# Tuning a minibinder against a beta-propeller

The target is a six-bladed beta-propeller protein from Bacteroides fragilis.

Target sequence: MFILFSCKSTGDKTDCEVLHVDLVERPVPTEELFSKISVIPLETNDSSFLVRPVKVIIKDNGYYIVDEGVPAVFSFDEEGHLLHKIGKKGQGPGEYREIYDAVIKEKENAVYMLSPFGSLYVYSLDGKFIKEIKLPTRSNYQLIEELDSKYFVT

Starting binder sequence: MEEVKRKITIKELIEIVDRIIKEYKDKLKNNELIKFEPKSPSIRFAFEDIESFSFTDEDGKEYVVAYDPENHTINVFIS

Folding the sequences together gives this model.
């Protein structure tokens, strides 16, 4: 039995789904749906110790995991080797207290990281701080949504 | 016999993932990504526009699911 929690904002409505999933009904045959199932171990060491992973972003060359507990974005290659820890909690330039969301803009070679205190922190994909973008004075930005190569916060 | 022409739902996906995880639980560890590659490009998912979602199994383990729209893969991260 599973509990699914998912929220999505679409148009003029926010829709959150909480499902109590019962597996006693007719199962769907895996062989009809999938040709291959692969297990990719992600590198575990002191530099990649995940605390609260909340989002996985899949790209051609690997994976990004948004972790709210560290907080940071971790990048991995296709085989699961750690590439970079992107971002740092602190009070220095480009540092933040919390991150709620992140998006990857490969064409810009950039990661956009949303802080609840009205800033987007922009890092290169290899983990170098680029700039801080101040958002309109609101303290409750929690999601980044991309539309036509622009970013919206909600 | 009608061909598969409907979208796979989140509930159906969770049932498949739960079965796979239970079959391999002695081999699966934390910090692993399980990639599911569809048998054909005609297979569709009702959640293709959802970037990521999570579910919790009966033992309290949390799983993060991400859909890759370019390759049509389902990716389940075990935390």
């Amino acid at each position: 039995m599973f509990i699914l929690f998912s929220c999505k904002s679409t148009g003029d409505k926010t829709d959150c789904e909480v499902l109590h999933v019962d597996l006693v009904e007719r199962p769907v045959p895996t062989e009809e749906l999938f040709s291959k199932i692969s297990v990719i171990p992600l590198e575990t060491n002191d530099s990649s110790f995940l605390v609260r992973p909340v989002k996985v972003i899949i790209k051609d060359n690997g994976y990004y995991i948004v972790d709210e507990g560290v907080p940071a974005v971790f990048s991995f290659d296709e085989e699961g080797h750690l590439l970079h820890k992107i971002g740092k909690k602190g009070q220095g330039p480009g540092e933040y207290r919390e991150i709620y969301d992140a998006v990857i803009k490969e064409k810009e070679n950039a990661v956009y990281m949303l802080s609840p205190f009205g800033s987007l922190y922009v890092y290169s994909l290899d983990g170098k701080f680029i700039k801080e973008i101040k958002l309109p004075t609101r303290s409750n930005y929690q999601l980044i949504e991309e539309l036509d190569s622009k970013y919206f916060v909600t | 016999m009608e061909e598969v022409k409907r979208k796979i739902t989140i509930k159906e996906l969770i049932e498949i993932v739960d079965r796979i995880i239970k079959e391999y639980k002695d081999k699966l560890k934390n910090n692993e990504l399980i990639k599911f590659e569809p048998k054909s490009p005609s297979i569709r998912f009702a959640f293709e526009d959802i970037e990521s979602f999570s579910f919790t199994d009966e033992d309290g383990k949390e799983y993060v699911v991400a859909y890759d729209p370019e390759n049509h893969t389902i990716n389940v991260f075990i935390s």

Every structure and binding effect described here is computed, not measured.

## Variant 1

Q: Would Phe36Ser and Phe77Gly disrupt binding relative to the reference, the best design so far and initially the starting binder?

A: Yes, predicted binding is severely disrupted. Binder Phe36 rests on target Phe34 and Ile37, while binder Phe77 nestles among target Leu42, Leu50, Pro53, Val56 and Ile65. Without both rings the binder cannot be placed reliably, probably because so much hydrophobic packing disappears. Both changes are dropped.

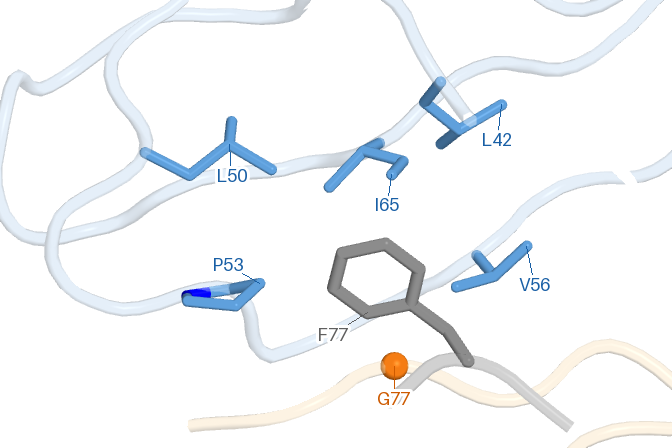
Phe77Gly overlaid on the reference pose, with the old side chain gray, the new residue orange and target Leu42, Leu50, Pro53, Val56 and Ile65 blue. Each close-up shows one of several predicted models, with close polar atoms joined by dashes; the description keeps to bonds found in a majority of the models.

## Variant 2

Q: Are Ile43Trp and Thr56Leu likely to harm binding?

A: Yes, the predicted harm is large, and neither is kept. Ile43, in a binder loop, touches target Leu33, and binder Thr56 pairs its backbone with target Ile3. No dependable complex emerges. Tryptophan may be too bulky, or leucine may suit the strand less well.

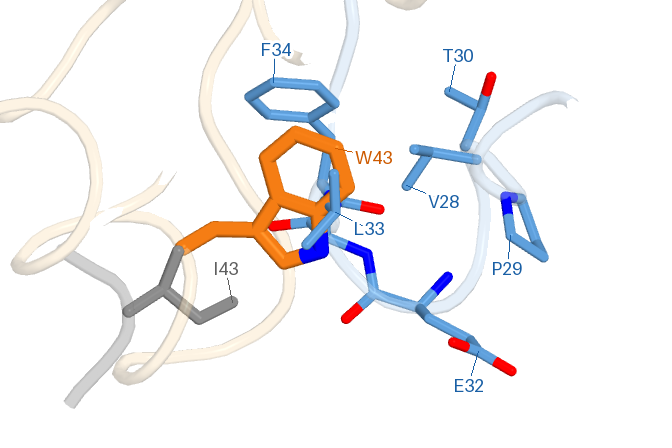
Ile43Trp overlaid on the reference pose, near target Val28, Thr30, Leu33 and Phe34.

## Variant 3

Q: Do Leu33Tyr and Lys35Tyr give better predicted affinity than the reference has?

A: No, far poorer predicted affinity, so the reference stands. These residues of the binder's first strand form backbone hydrogen bonds with target Ile40 and Ser38, respectively. The variant's position is uncertain; two rings on one face of the strand might crowd that pairing.

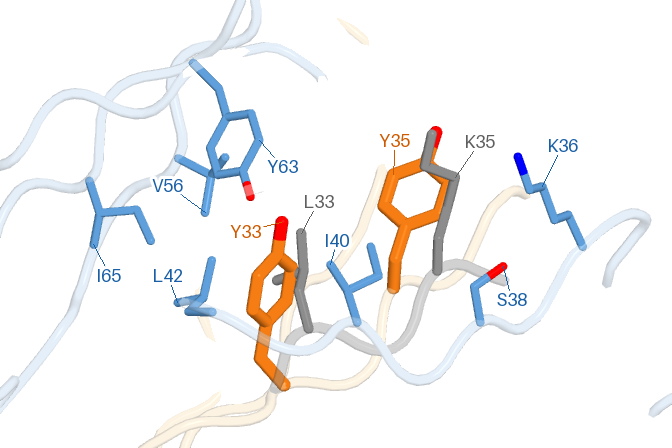
Leu33Tyr and Lys35Tyr beside target Ser38, Ile40 and Tyr63.

## Variant 4

Q: Would Asp18Ala and Val64Lys disrupt binding?

A: No, modelled binding looks undisturbed. In the binder's helix, Ala18 keeps target Phe2 but loses Leu23. In its third strand, Lys64 touches target Val54 instead of Lys55 and Val56. Both sites seem tolerant, but neither change is adopted.

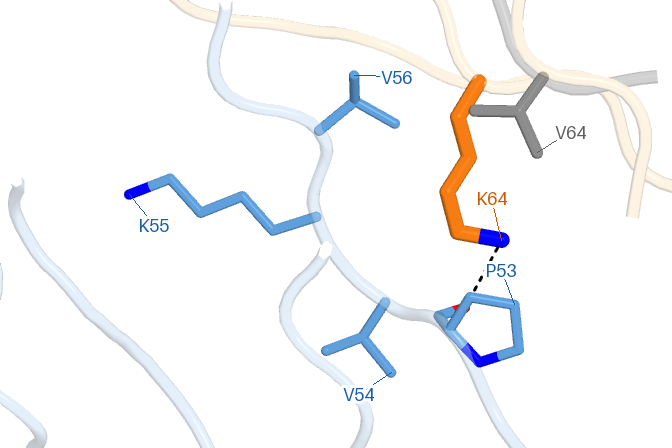
Val64Lys beside target Pro53, Val54, Lys55 and Val56.

## Variant 5

Q: Are Ile16Arg and Phe45Leu likely to be harmful?

A: Yes, they are predicted to weaken binding and are discarded. Binder Ile16 and Phe45 both lean on target Phe34. Arg16 meets target Leu33 instead, and binder Leu45 makes no lasting contact. Thinner hydrophobic cover may explain the loss, although binder Ile20 now reaches target Phe34.

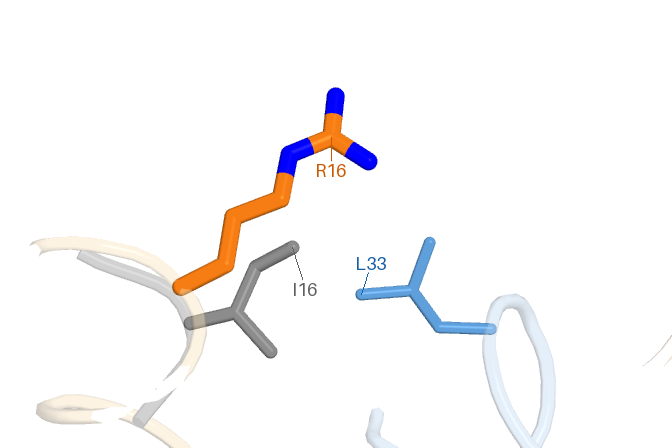
Ile16Arg near target Leu33, with the old binder overlaid on the new pose.

## Variant 6

Q: Do Glu32Thr and Pro38Ile improve predicted affinity?

A: Yes, predicted affinity is better, and this becomes the reference. On the binder's first strand, Thr32 retains target Pro41 but gives up Val39. Binder Ile38 lies against target Phe34, whereas proline offered a backbone hydrogen bond to target Ser35. The added packing may help, as may two beta-branched residues that favor strands; their contributions cannot be separated.

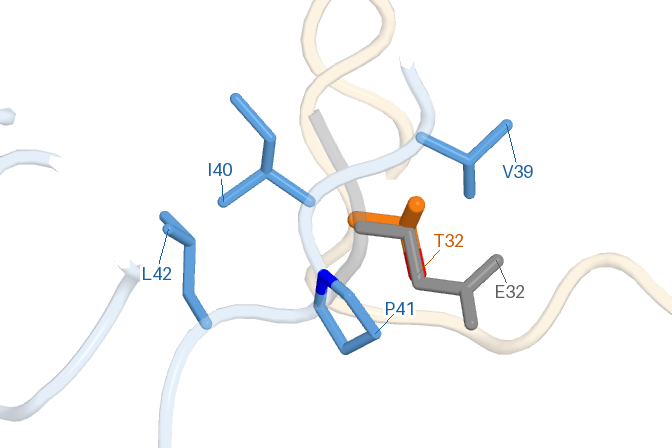
Glu32Thr beside target Val39, Ile40, Pro41 and Leu42.

## Variant 7

Q: Would Phe36Ile and Phe55His disrupt binding?

A: Yes, predicted binding suffers, and both are dropped. Binder Ile36 still meets target Phe34 and Ile37, while binder His55 loses a glancing touch on target Phe5 and Ser6. The binder shifts, perhaps because isoleucine fills the space less fully than a ring.

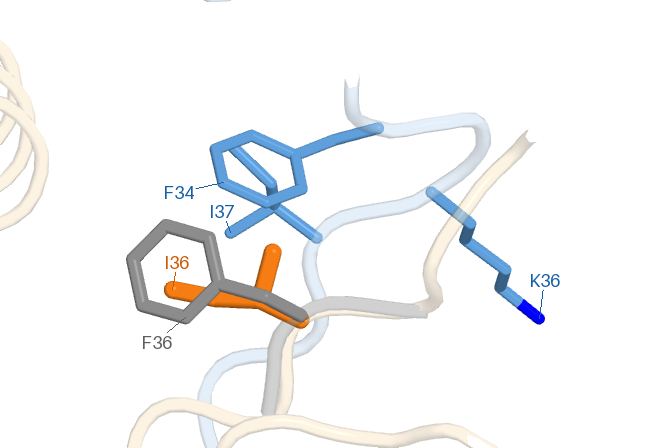
Phe36Ile beside target Phe34, Lys36 and Ile37.

## Variant 8

Q: Are Ile10Met and Glu37Ser likely to harm binding?

A: No, the prediction is neutral, and the reference stays. Met10 in the binder's helix loses contact with target Lys8. Binder Ser37 preserves the backbone pairing with target Ser35 and Lys36, which evidently does not require glutamate.

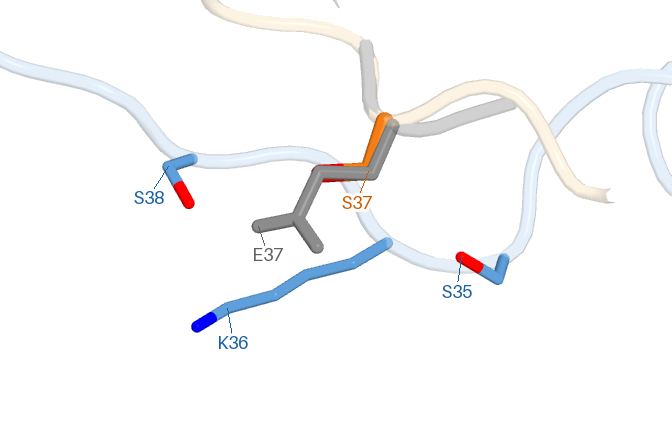
Glu37Ser beside target Ser35, Lys36 and Ser38.

## Variant 9

Q: Do Lys39Trp and Asn75Val give better predicted affinity?

A: No, computed affinity is about equal, so neither is kept. Trp39, in a binder loop, loses a hydrogen bond to the backbone of target Glu31 but spreads over target Leu33, Phe34 and Ser35, possibly an even trade. The binder shifts, with Val75 still touching target Ile58.

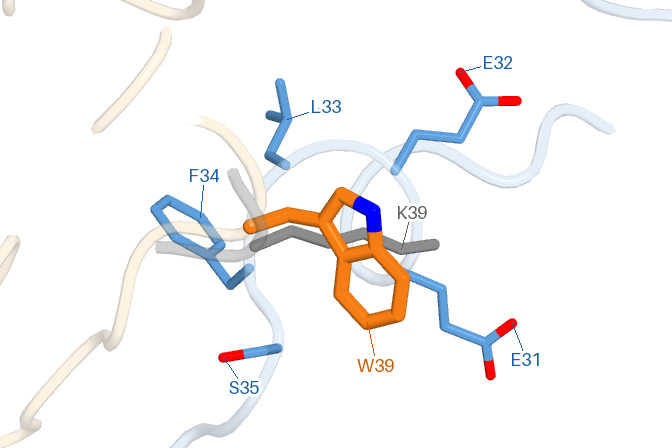
Lys39Trp near target Glu31 through Ser35, with the old binder overlaid on the new pose.

## Variant 10

Q: Would Leu28Val and Phe77Trp disrupt binding?

A: Yes, modelled binding weakens, and the reference holds. The binder's shorter Val28 only grazes target Val39. Binder Trp77 keeps target Leu50 and Pro53 but loses Leu42, Val56 and Ile65, suggesting that the larger ring fits this hydrophobic patch poorly.

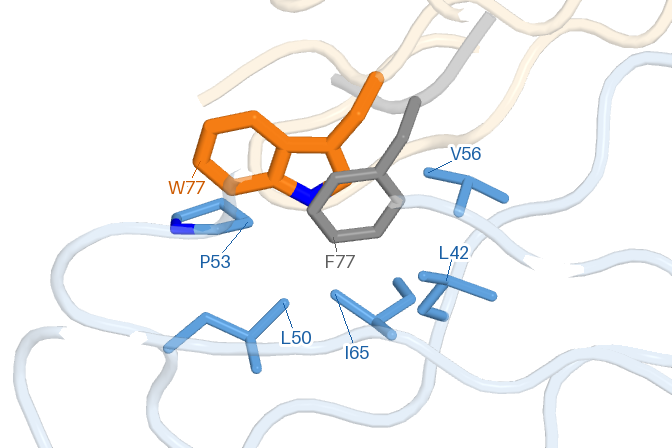
Phe77Trp among target Leu42, Leu50, Pro53, Val56 and Ile65.

## Variant 11

Q: Are Leu28Ile and Thr32Lys likely to be harmful?

A: Yes, harm is predicted, and both are rejected. Binder residue 28 moves from target Val39 to Pro41. Binder Lys32 merely brushes that stretch, where threonine sat against target Pro41. A flexible, charged side chain may suit this nonpolar surface less well, though the starting glutamate does make contact there.

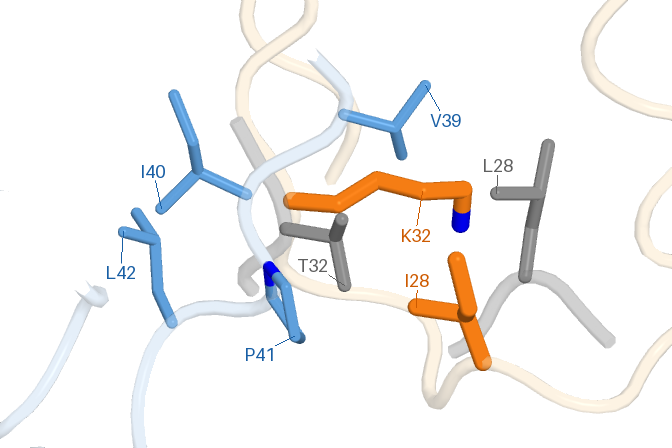
Thr32Lys and Leu28Ile beside target Val39 through Leu42.

## Variant 12

Q: Do Ile8Met and Glu58Met improve predicted affinity?

A: No, it is predicted to be about equal, leaving the reference in place. Both sit in binder loops. Met8 adds target Phe34 to its contact with target Leu33, while Met58 lets go of target Phe2. Gain and loss may cancel.

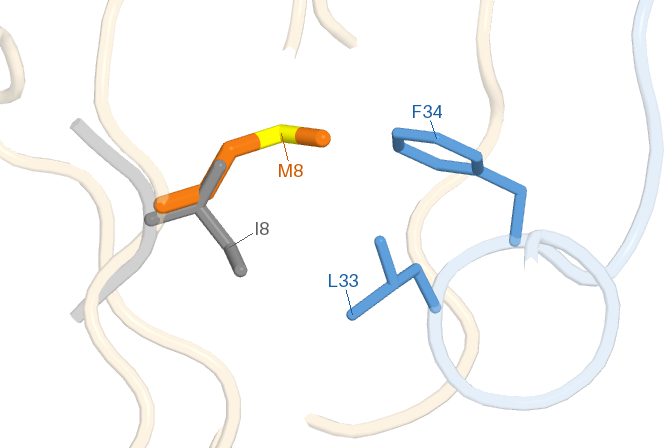
Ile8Met near target Leu33 and Phe34, with the old binder overlaid on the new pose.

## Variant 13

Q: Would Lys39Tyr and Val64Ile disrupt binding?

A: No, predicted binding looks undisturbed despite a shifted pose. Binder Tyr39 exchanges target Glu31 and Phe34 for Ser35, and binder Ile64 exchanges target Lys55 for Pro53. The surviving backbone bond from residue 39 to target Leu33 may explain its tolerance of both rings tried. Neither change is carried forward.

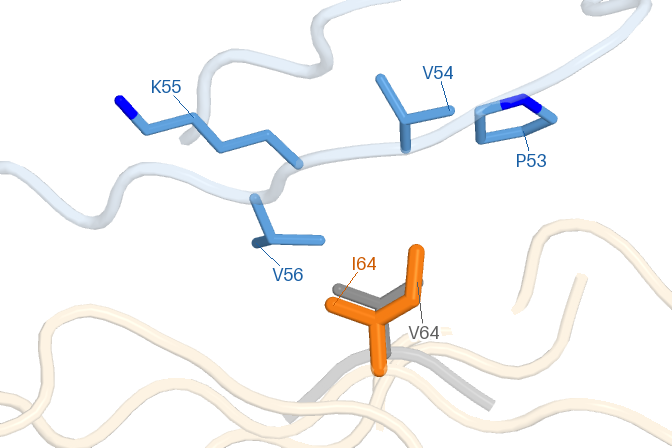
Val64Ile beside target Pro53 through Val56.

## Variant 14

Q: Are Leu33Lys and Val64Ile likely to harm binding?

A: Yes, binding is predicted to weaken, and both are dropped. Val64Ile is tolerated in the previous variant, so suspicion falls on binder Lys33. It still touches target Ile40 and Tyr63, but brings a charge to a largely nonpolar site. The pose also shifts, and binder Phe77 loses target Leu50 and Pro53.

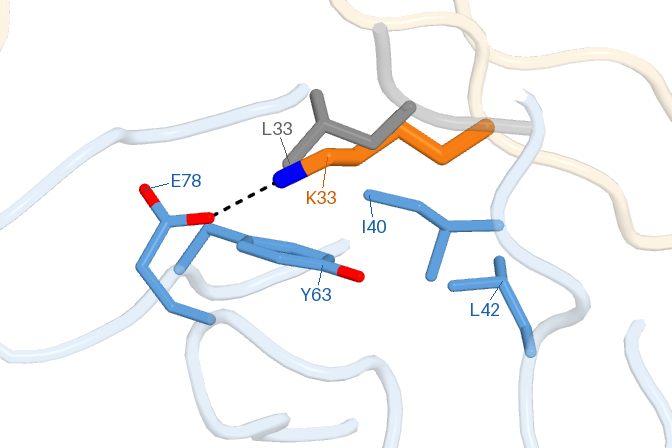
Leu33Lys near target Ile40, Leu42, Tyr63 and Glu78.

## Variant 15

Q: Do Phe53Trp and Asn75Met give better predicted affinity?

A: No, poorer predicted affinity, so the reference remains. Binder Met75 reaches target Tyr63 as well as Ile58. However, Trp53 in the binder's second strand leaves target Lys8 and scarcely meets target Val54, and binder Glu62 loses its salt bridge to target Arg52. These losses may outweigh the gain.

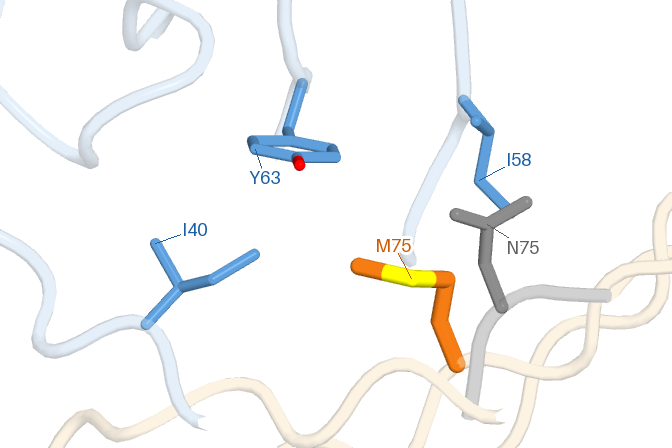
Asn75Met beside target Ile40, Ile58 and Tyr63.

## Variant 16

Q: Would Leu33Val and Phe55Met disrupt binding?

A: No, modelled binding is much the same, and the reference is unchanged. Binder Val33 keeps its backbone bond to target Ile40 and touches target Leu42 and Tyr63, so a smaller hydrophobic residue seems adequate. Binder Met55, like the phenylalanine it replaces, only skims the target.

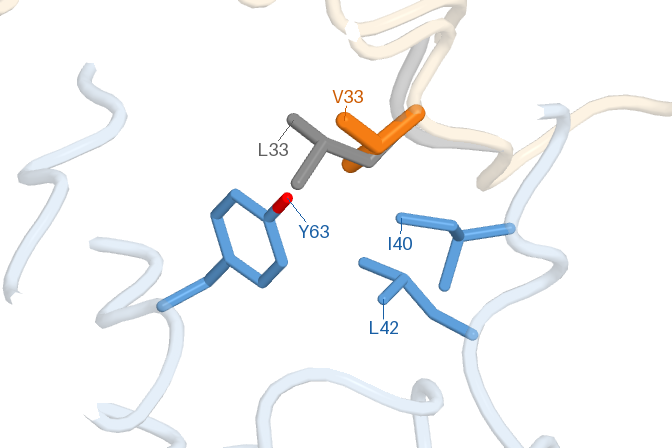
Leu33Val beside target Ile40, Leu42 and Tyr63.

## Variant 17

Q: Are Glu15Pro and Thr56Val likely to be harmful?

A: Yes, they are predicted to hurt binding and are set aside. Binder Pro15 loses glutamate's packing against target Val21 and Leu23, and proline may distort the helix. Binder Val56 touches target Phe5 but lacks threonine's backbone hydrogen bond to it. Either could be responsible.

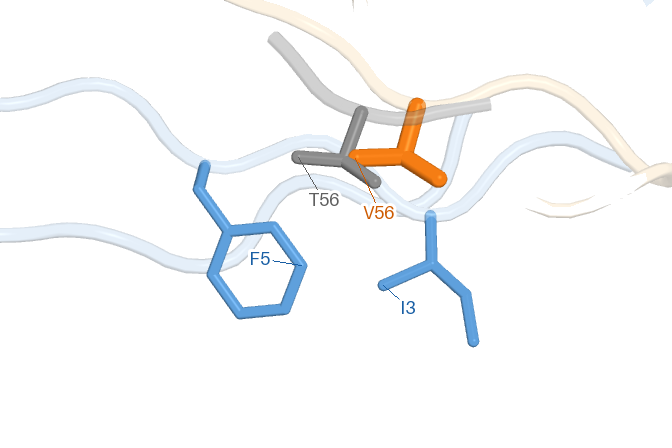
Thr56Val beside target Ile3 and Phe5.

## Variant 18

Q: Do Glu62Arg and Asn75Phe improve predicted affinity?

A: Yes, predicted affinity is better, making this the reference. Phe75, in the binder's fourth strand, covers target Tyr63 as well as Ile58. Binder Arg62 replaces a salt bridge to target Arg52 with a nearby like charge, yet lies against that residue and hydrogen-bonds to the backbone of target Pro53. In the shifted pose, these contacts may outweigh the repulsion. Binder Met75 reaches the same partners as Phe75 in a poorer variant, so that reach alone does not explain the gain.

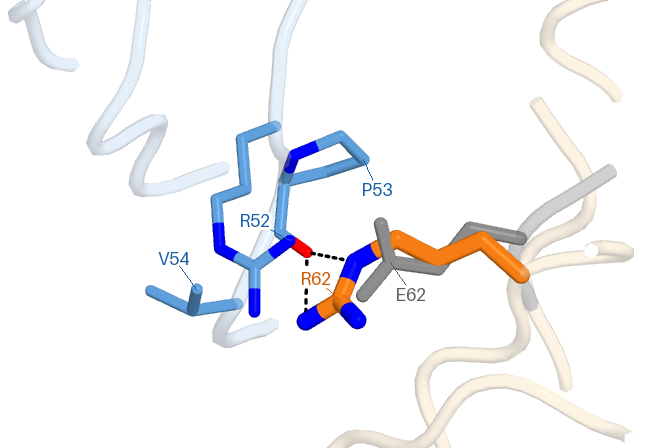
Glu62Arg near target Arg52, Pro53 and Val54, with the old binder overlaid on the new pose.

## Variant 19

Q: Would Leu33Ile and Ala66Val disrupt binding?

A: No, predicted binding looks undisturbed. Binder Ile33 adds packing against target Ile40 and Leu42, and binder Val66 keeps target Val56 and Ile58. Binder Ser52 and Ser54 lose their contacts, perhaps offsetting the gain. Neither change is adopted.

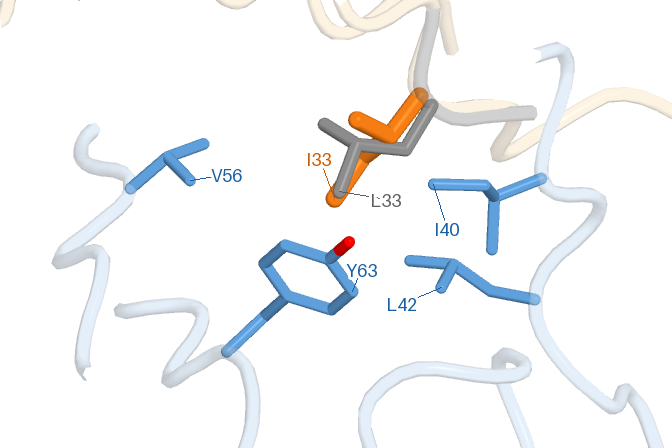
Leu33Ile beside target Ile40, Leu42, Val56 and Tyr63.

## The resulting design and its lessons

Variant 18 is the best overall. It carries Glu32Thr, Pro38Ile, Glu62Arg and Asn75Phe, has a confidently modelled interface, and is predicted to bind far better than the start.

Final sequence: MEEVKRKITIKELIEIVDRIIKEYKDKLKNNTLIKFEIKSPSIRFAFEDIESFSFTDEDGKRYVVAYDPENHTIFVFIS

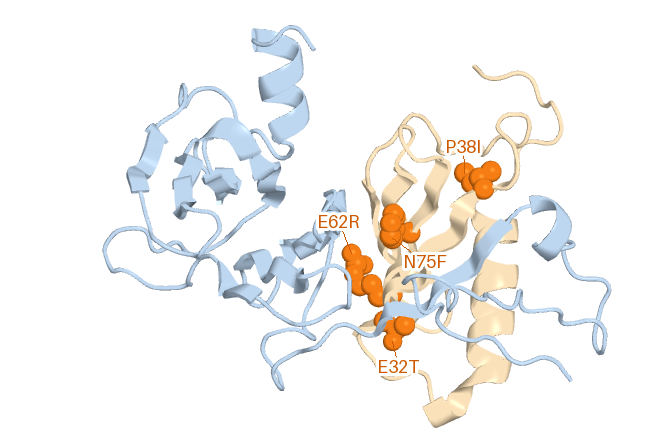
The whole final complex, with the target pale blue, the binder pale orange and side chains that differ from the start as orange spheres.

The predictions favor a binder whose residues 31 to 39 pair their backbone with the target between Leu33 and Leu42, supported by hydrophobic side chains. Around target Phe34, that means binder Phe36, Ile38 and Phe45, with Ile16 nearby. Against target Tyr63 and Ile58, it means leucine, valine or isoleucine at binder position 33 and phenylalanine at 75, the last tested only together with Arg62. Binder Phe77 suits the patch at target Leu42 and Pro53. Binder positions 37, 39 and 64 accept more varied chemistry.

Because the changes come in pairs, individual verdicts remain inferences. The predictions discourage shrinking the binder's Phe36, replacing its Phe77 with glycine or tryptophan, placing positive charge at its positions 16, 32 or 33, putting tyrosines at both 33 and 35, and introducing proline into its helix.